Editing a nanobody against crystal protein ET79

The surface covered by this nanobody on crystal protein ET79, from Bacteroidota, consisted of neighbouring strands, their adjoining loops and the C-terminal end of the sequence shown, which may be one domain of the protein. Nothing was measured at the bench: all structures and outcomes here were computed.

Target: MARSVKMTVNNNTGKVLKLRPQEPVHGKFTSGPPATIEASGSWTCTTRTGGSYGPEGTVTYETDGGNTTVEFYYNHPVGSGASSYRVSANPSDSMGYEIKGSFKGHDQNITFELYPIS

Starting binder: EVQLQASGGGLVQAGGSLRLSCAASGSFDSINVMAWYRQSPGKERELVAKSFRSYKKYADSVKGRFTISNDAAKNTVDLQMNSLKPEDTAVYYCNANVQYYTGTGQRAEDVWGQGTQVTVSS

Structure prediction before any mutation:
Amino acid sequence: MARSVKMTVNNNTGKVLKLRPQEPVHGKFTSGPPATIEASGSWTCTTRTGGSYGPEGTVTYETDGGNTTVEFYYNHPVGSGASSYRVSANPSDSMGYEIKGSFKGHDQNITFELYPIS
Amino acid sequence: EVQLQASGGGLVQAGGSLRLSCAASGSFDSINVMAWYRQSPGKERELVAKSFRSYKKYADSVKGRFTISNDAAKNTVDLQMNSLKPEDTAVYYCNANVQYYTGTGQRAEDVWGQGTQVTVSS
Repeated sequence: MARSVKMTVNNNTGKVLKLRPQEPVHGKFTSGPPATIEASGSWTCTTRTGGSYGPEGTVTYETDGGNTTVEFYYNHPVGSGASSYRVSANPSDSMGYEIKGSFKGHDQNITFELYPIS
Repeated sequence: EVQLQASGGGLVQAGGSLRLSCAASGSFDSINVMAWYRQSPGKERELVAKSFRSYKKYADSVKGRFTISNDAAKNTVDLQMNSLKPEDTAVYYCNANVQYYTGTGQRAEDVWGQGTQVTVSS
């Protein structure tokens, strides 16, 4: 069965995020990650035609002239495996986050909310 | 399982004050954000205030009148509501975004309290 994940980043940090281009580990982008995220941006990864794996990968953005990164991990496997998502900032205390969504179904809609740290 | 226990609602005259309190208890890996939402009859639930450490966000309609505060050590969030108006009448819901490890990543869950009625009379 085909799987898709639309991922939306809502950026409340007050900083512009710039994409470090990456390809998904599994699946394909049907809507690729935007080159920059000011307030909001999104991308969609889906199962490749004829593929055996659901969407999986990372999308990494940078800010502060490259001194701060944030990585968005997604994994929406085919079959009965649970979906999994992660936000990893480096430095780890450079921003806060929420991960929102139902985490159920074949076509998932996941939101990453980012927050500044004082 | 995470539970949110909210308190502090009630009936108050316009211009009055109320303080809402909410505490999270249970088993979880982390809570990054706690918030207050409200819902009036016939309207969608709306954000009132959100707190992440020193970062606070308020709905425009409550700025200057409401103050959100959190205690990360106790996993609590409070909402001080001053200069209340009849338009603030709603059911107020506490919300927490709770994280769990899943091996290579995390799963999130939005946890909601039962709601507490705030009624502001003219």

Residues are numbered sequentially along each chain, without an antibody numbering scheme. Edited residues always belong to the binder.

Trial 1. K50L in CDR2 and Q106W in CDR3 were made on the starting design, which had no reliable pose from which to read contacts. The predicted grip on the target tightened, and this variant became the running best. Leu50 packed on target Tyr115, while Trp106 lay against target Arg86 and hydrogen-bonded through its backbone to target Ser84 and Tyr85. Both side chains plausibly supplied useful nonpolar surface.

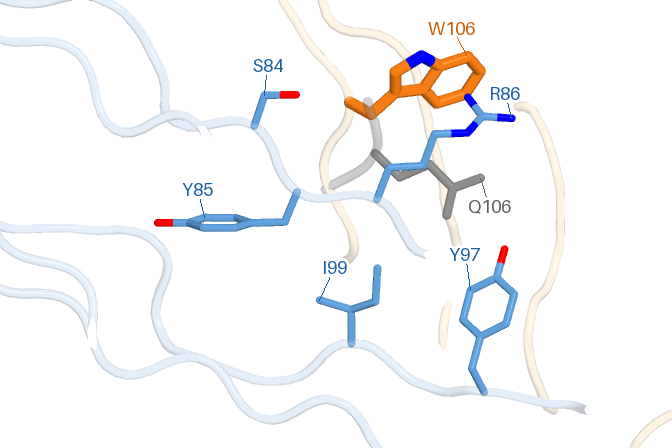
Q106W near target Ser84, Tyr85 and Arg86, with the old side chain gray, the new one orange and target residues blue. Dashes in these pictures mark polar contacts in a single prediction; the text goes by what most predictions agree on, which may be fewer bonds.

Trial 2. Y55F removed the hydroxyl from a CDR2 tyrosine resting on target Tyr115, Pro116 and Ser118. The predicted effect on affinity was strongly detrimental, and Tyr55 stayed. No dependable pose remained, a loss that the tyrosine's packing contacts did not explain.

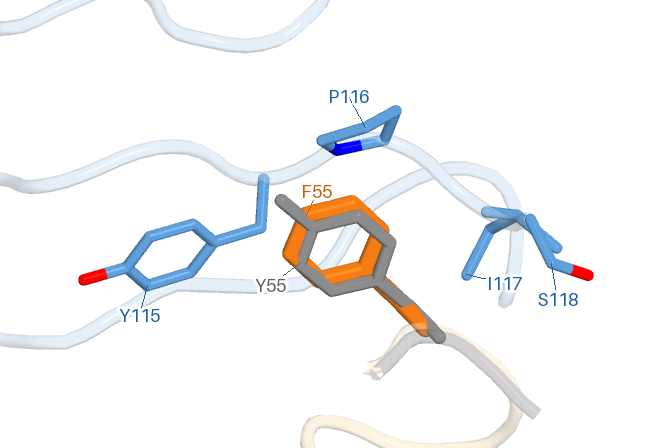
Y55F laid onto the earlier pose, beside target Tyr115, Pro116 and Ser118.

Trial 3. Y55L replaced the same ring, alongside N95T, N97S and R107H in CDR3. Asn97 had packed on target Glu98 and hydrogen-bonded to the backbone of Ile99. Asn95 had grazed target Glu98 and Lys100, and Arg107 target Ser83 and Tyr85. The edits were predicted to make a much looser binder than the running best and were dropped. Losing the ring or Asn97's bond may have unsettled the pose.

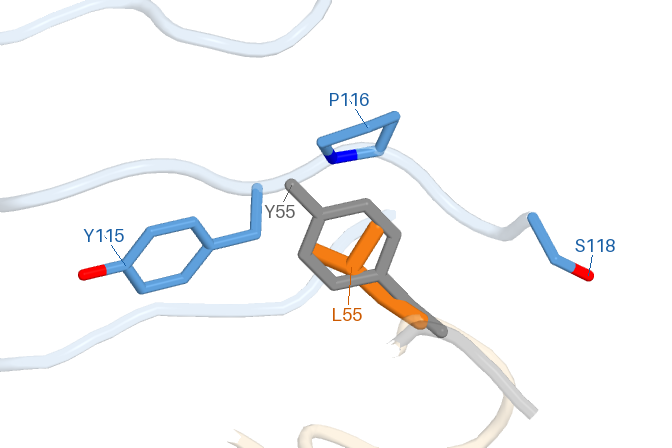
Y55L laid onto the earlier pose, near target Tyr115, Pro116 and Ser118.

Trial 4. W106E and A108V changed the CDR3 residues lying on target Arg86 and Ile99, respectively. Following these edits, modelled binding was far weaker, with no settled pose, and neither was kept. Glutamate could in principle pair with arginine, but it lacks tryptophan's broad face, and valine may have crowded Ile99.

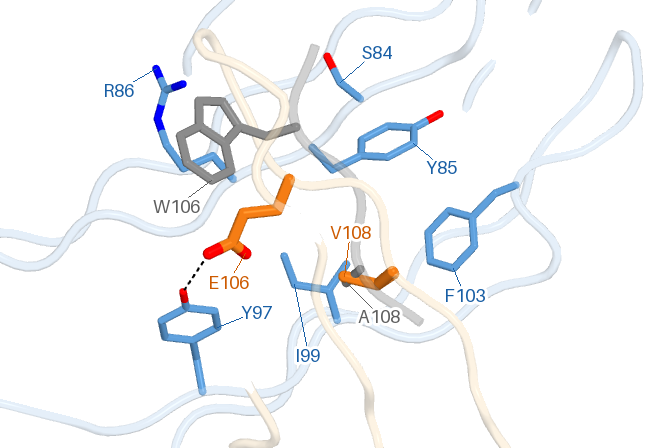
W106E and A108V with target Tyr85, Arg86, Ile99 and Phe103.

Trial 5. V33F enlarged a CDR1 residue touching target Glu98 and Tyr115, while W106Q restored glutamine in place of the ring on target Arg86. The pair was a large predicted setback and was discarded. The binder could no longer be placed reliably, perhaps through crowding at 33, lost packing at 106, or both.

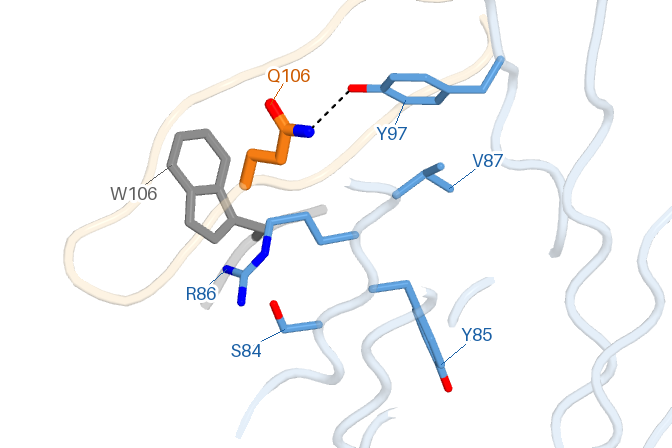
W106Q beside target Ser84, Tyr85 and Arg86.

Trial 6. L50A shortened the leucine on target Tyr115, and R107H replaced the arginine brushing target Ser83 and Tyr85. The variant's computed grip loosened sharply, leaving the running best unchanged. Its pose was uncertain. Alanine probably could not reach Tyr115, although the histidine may also have mattered.

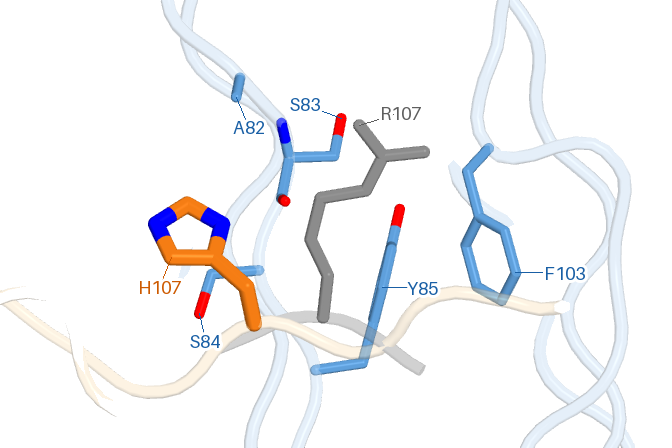
R107H near target Ala82, Ser83 and Tyr85.

Trial 7. F52V and S54A both altered CDR2, where Phe52 had packed on target Met95, Gly96 and Ile117, and Ser54 had hydrogen-bonded to target Ser118. The expected effect on affinity was strongly beneficial, and both edits were carried forward. Val52 now touched target Tyr115, Ala54 packed on Ser118, and the backbones of Ala54 and Tyr55 bonded to that of Ile117. Binder Asn32 gained a bond to the backbone of target Tyr97, while binder Gln99 lost one to that of Tyr85. Smaller side chains may have let CDR2 settle closer to the target's C-terminal end.

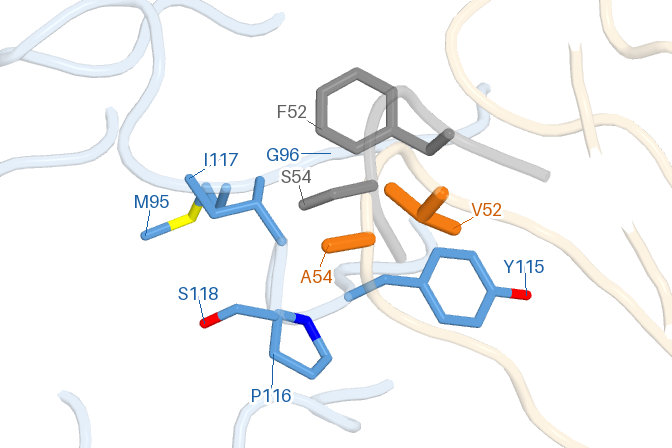
F52V and S54A with target Met95, Gly96, Tyr115, Ile117 and Ser118.

Trial 8. V52I lengthened the valine on target Tyr115, and A54S returned a hydroxyl to the residue against target Ile117 and Ser118. The pair was predicted to make a far looser binder and was set aside. No trustworthy pose emerged, suggesting that the newly seated loop had little spare room.

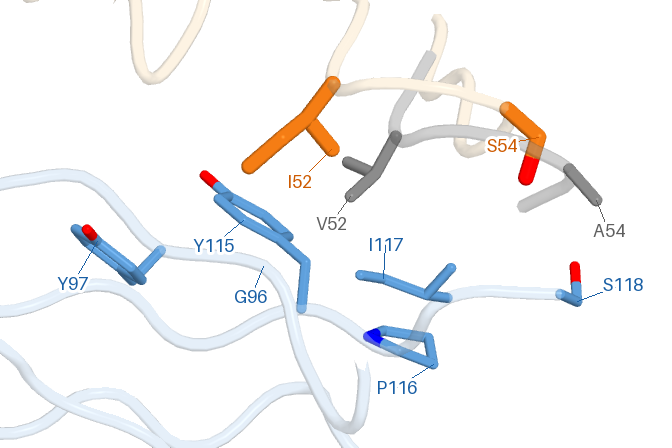
V52I and A54S near target Tyr115, Ile117 and Ser118.

Trial 9. A108S added a hydroxyl to the CDR3 alanine packed on target Ile99. Following this edit, the binder was predicted to bind more strongly, and it became the running best. Ser108 kept the packing and added a hydrogen bond to the Ile99 backbone, although binder Asn32 lost its bond to target Tyr97. A small polar group seemed well suited to this accessible stretch of backbone.

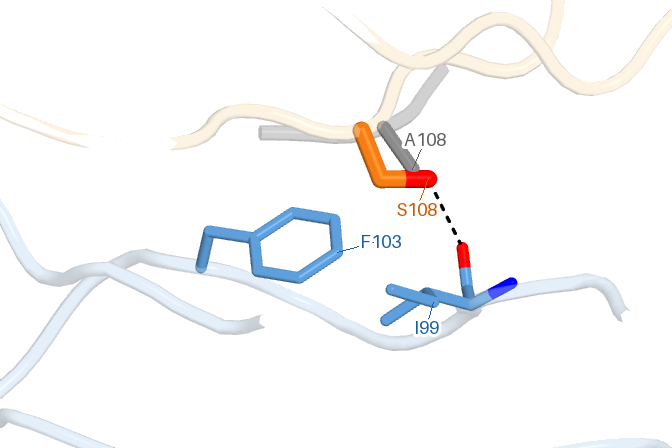
A108S beside target Ile99 and Phe103.

Trial 10. S30D, V33A, Y55F and Y100R came together. In CDR1, Ser30 had skimmed target Tyr97, and Val33 had touched target Glu98 and Tyr115. Tyr55 had covered target Tyr115 through Ser118, whereas Tyr100 in CDR3 had no steady partner. The set was a predicted improvement, and all four were retained. Asp30 formed a salt bridge with target Arg86, Ala33 kept only Glu98, and Arg100 still lacked a partner. Phe55 stayed on Tyr115, Pro116 and Ser118, but CDR2 lost its backbone bonds to Ile117. Binder Arg53 and Gln99 gained bonds to the backbones of target Ser92 and Tyr85, respectively. The salt bridge was a plausible contributor, though it was never isolated. Y55F, costly in trial 2, was evidently acceptable in this changed setting.

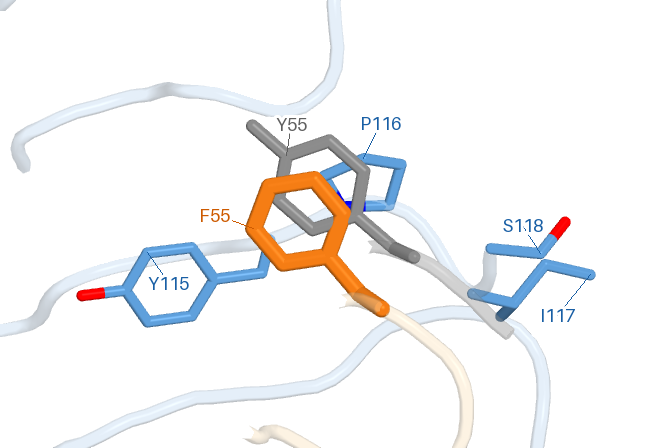
Y55F against target Tyr115, Pro116, Ile117 and Ser118.

Trial 11. D30Y, V52T, Q99N and R107Y were combined. Asp30 had paired with target Arg86, and Gln99 in CDR3 had bonded to that arginine and the Tyr85 backbone. Val52 had touched target Gly96 and Tyr115, and Arg107 target Ala82. The modelled grip loosened greatly, so none was kept. Removing the charge and shortening the amide may have stripped Arg86 of two partners, but no reliable pose was left to show this.

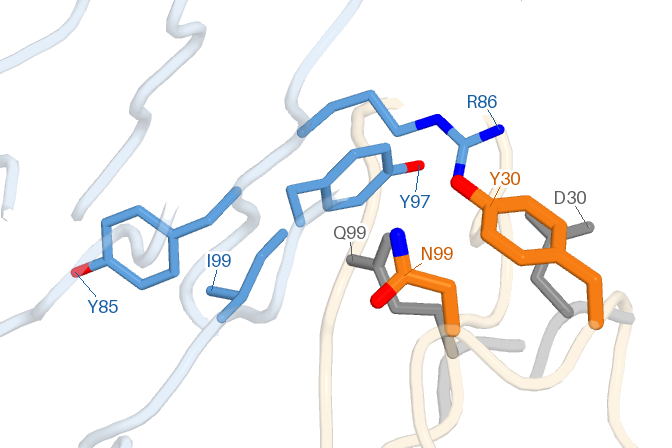
Q99N and D30Y laid onto the earlier pose, near target Tyr85, Arg86 and Tyr97.

Trial 12. R53Y replaced the CDR2 arginine that hydrogen-bonded to the backbone of target Ser92. The computed effect on affinity was severely detrimental, and Arg53 stayed. This edit alone left the pose unresolved, probably because a rigid ring could not mimic arginine's long, flexible reach.

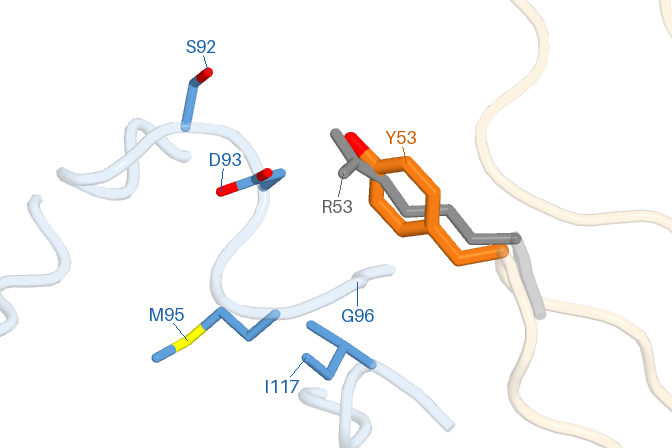
R53Y laid onto the earlier pose, near target Ser92, Asp93 and Met95.

Trial 13. L50M and V52Y changed two residues packed on target Tyr115, with Val52 also touching target Gly96. They were expected to make the binder much looser than the running best and were rejected. No firm placement was found. Tyrosine may have been too bulky for the reseated loop, or methionine a poorer fit than leucine.

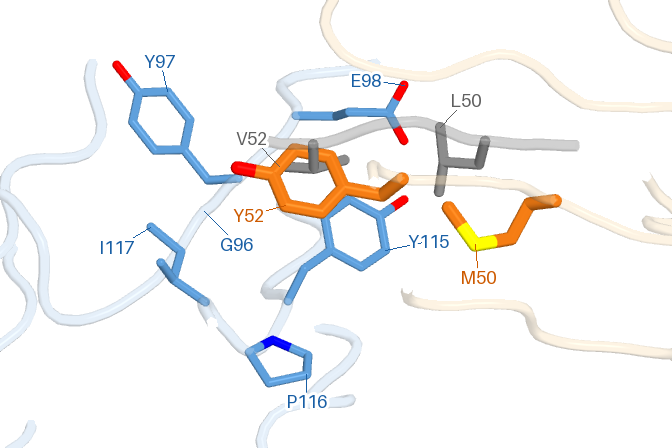
V52Y and L50M around target Gly96, Glu98 and Tyr115.

Trial 14. R53N, F55S, Q99D and S108M were tried together. On the target, Arg53 had bonded to Ser92, Phe55 had covered Tyr115, Pro116 and Ser118, Gln99 had bonded to Tyr85 and Arg86, and Ser108 by now rested on Phe103. Following these edits, predicted binding was far weaker, and the running best stood. With the pose lost and four contacts altered, no single cause could be identified.

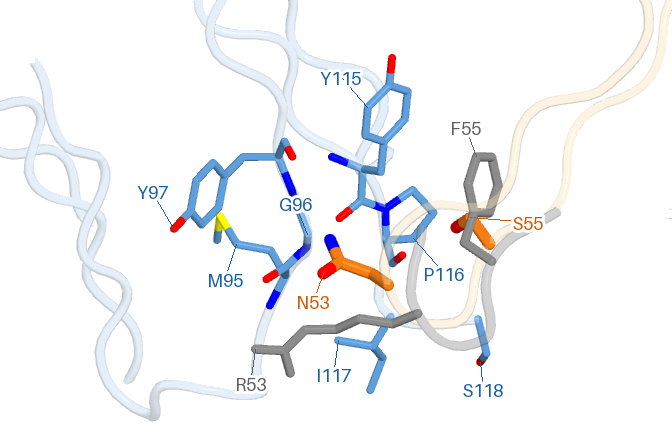
R53N and F55S laid onto the earlier pose, near target Met95, Tyr115 and Pro116.

Trial 15. F55Q exchanged the ring on target Tyr115, Pro116 and Ser118 for an amide, and S108A removed the hydroxyl from the serine on target Phe103. This was a major predicted setback and was not pursued. The pose became indeterminate. Alanine had served at 108 in earlier designs, which made the missing ring the likelier cause.

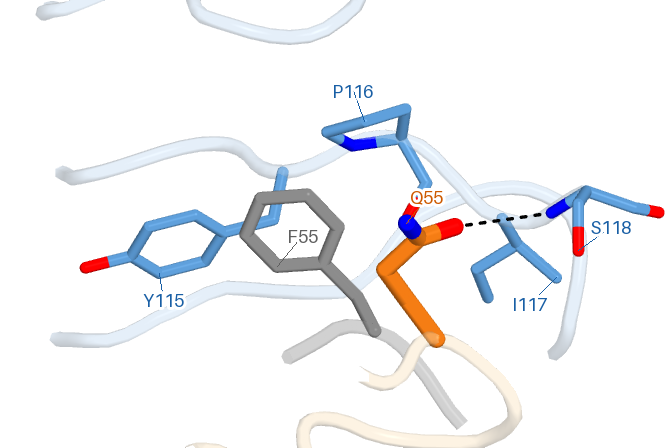
F55Q beside target Tyr115, Pro116 and Ser118.

Trial 16. R53K, A54R, F55D and N97L changed three consecutive CDR2 residues and one in CDR3. The CDR2 trio had contacted target Ser92, Tyr115, Pro116 and Ser118, and Asn97 had engaged target Glu98 and Ile99. The predicted grip loosened drastically, and all four were dropped. No convincing pose survived, possibly because charges had replaced nonpolar packing and leucine's side chain could not hydrogen-bond.

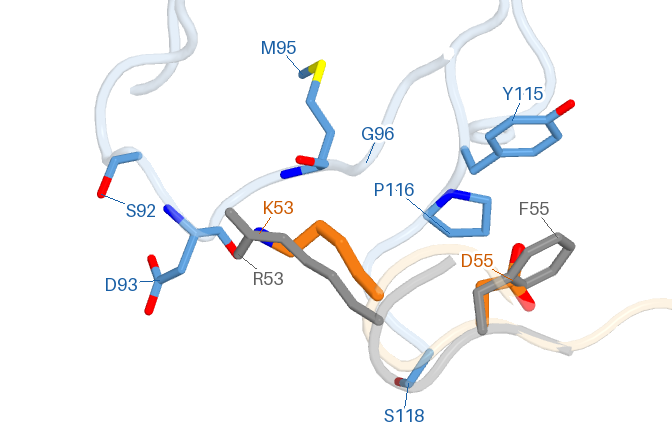
F55D and R53K laid onto the earlier pose, near target Ser92, Asp93, Tyr115 and Pro116.

Trial 17. F55N replaced the ring on target Tyr115, Pro116 and Ser118, while R107K changed the arginine against target Ala82. The modelled effect on affinity was heavily detrimental, and neither edit was adopted. The pose was again uncertain. Lysine preserved the charge, so lost aromatic packing was the more natural explanation, though an unproven one.

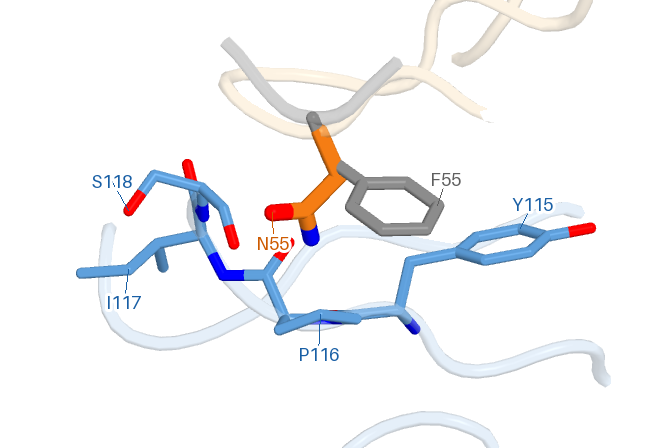
F55N near target Tyr115, Pro116, Ile117 and Ser118.

The best design overall came from trial 10 and carried S30D, V33A, K50L, F52V, S54A, Y55F, Y100R, Q106W and A108S. It had a confidently modelled interface and was predicted to bind far better than the start.

Final binder: EVQLQASGGGLVQAGGSLRLSCAASGSFDDINAMAWYRQSPGKERELVALSVRAFKKYADSVKGRFTISNDAAKNTVDLQMNSLKPEDTAVYYCNANVQRYTGTGWRSEDVWGQGTQVTVSS

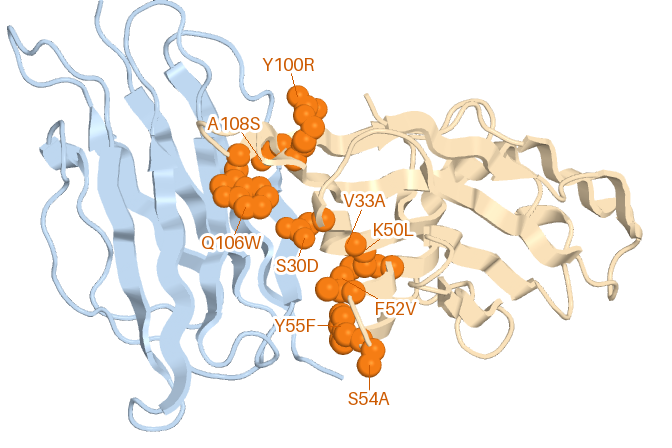
The whole final complex, with the target pale blue, the binder pale orange and side chains differing from the start as orange spheres.

The predictions favored nonpolar CDR2 side chains around target Tyr115, Pro116 and Ser118: leucine at binder position 50, compact valine and alanine at 52 and 54, and an aromatic ring at 55, whose best form depended on context. At target Arg86, they favored an acid at binder position 30, glutamine at 99 and tryptophan at 106. Binder Arg53 and Asn97 bonded to the target backbone at Ser92 and Ile99, while small residues suited binder positions 33 and 108.

The predictions argued against replacing Arg53 with tyrosine, adding bulk at 33, 52, 54 or 108, and removing the rings at 55 or 106, although most of this evidence came from combined edits. Binder Asp110 remained close to the like-charged target Glu98, a possible repulsion that no trial tested.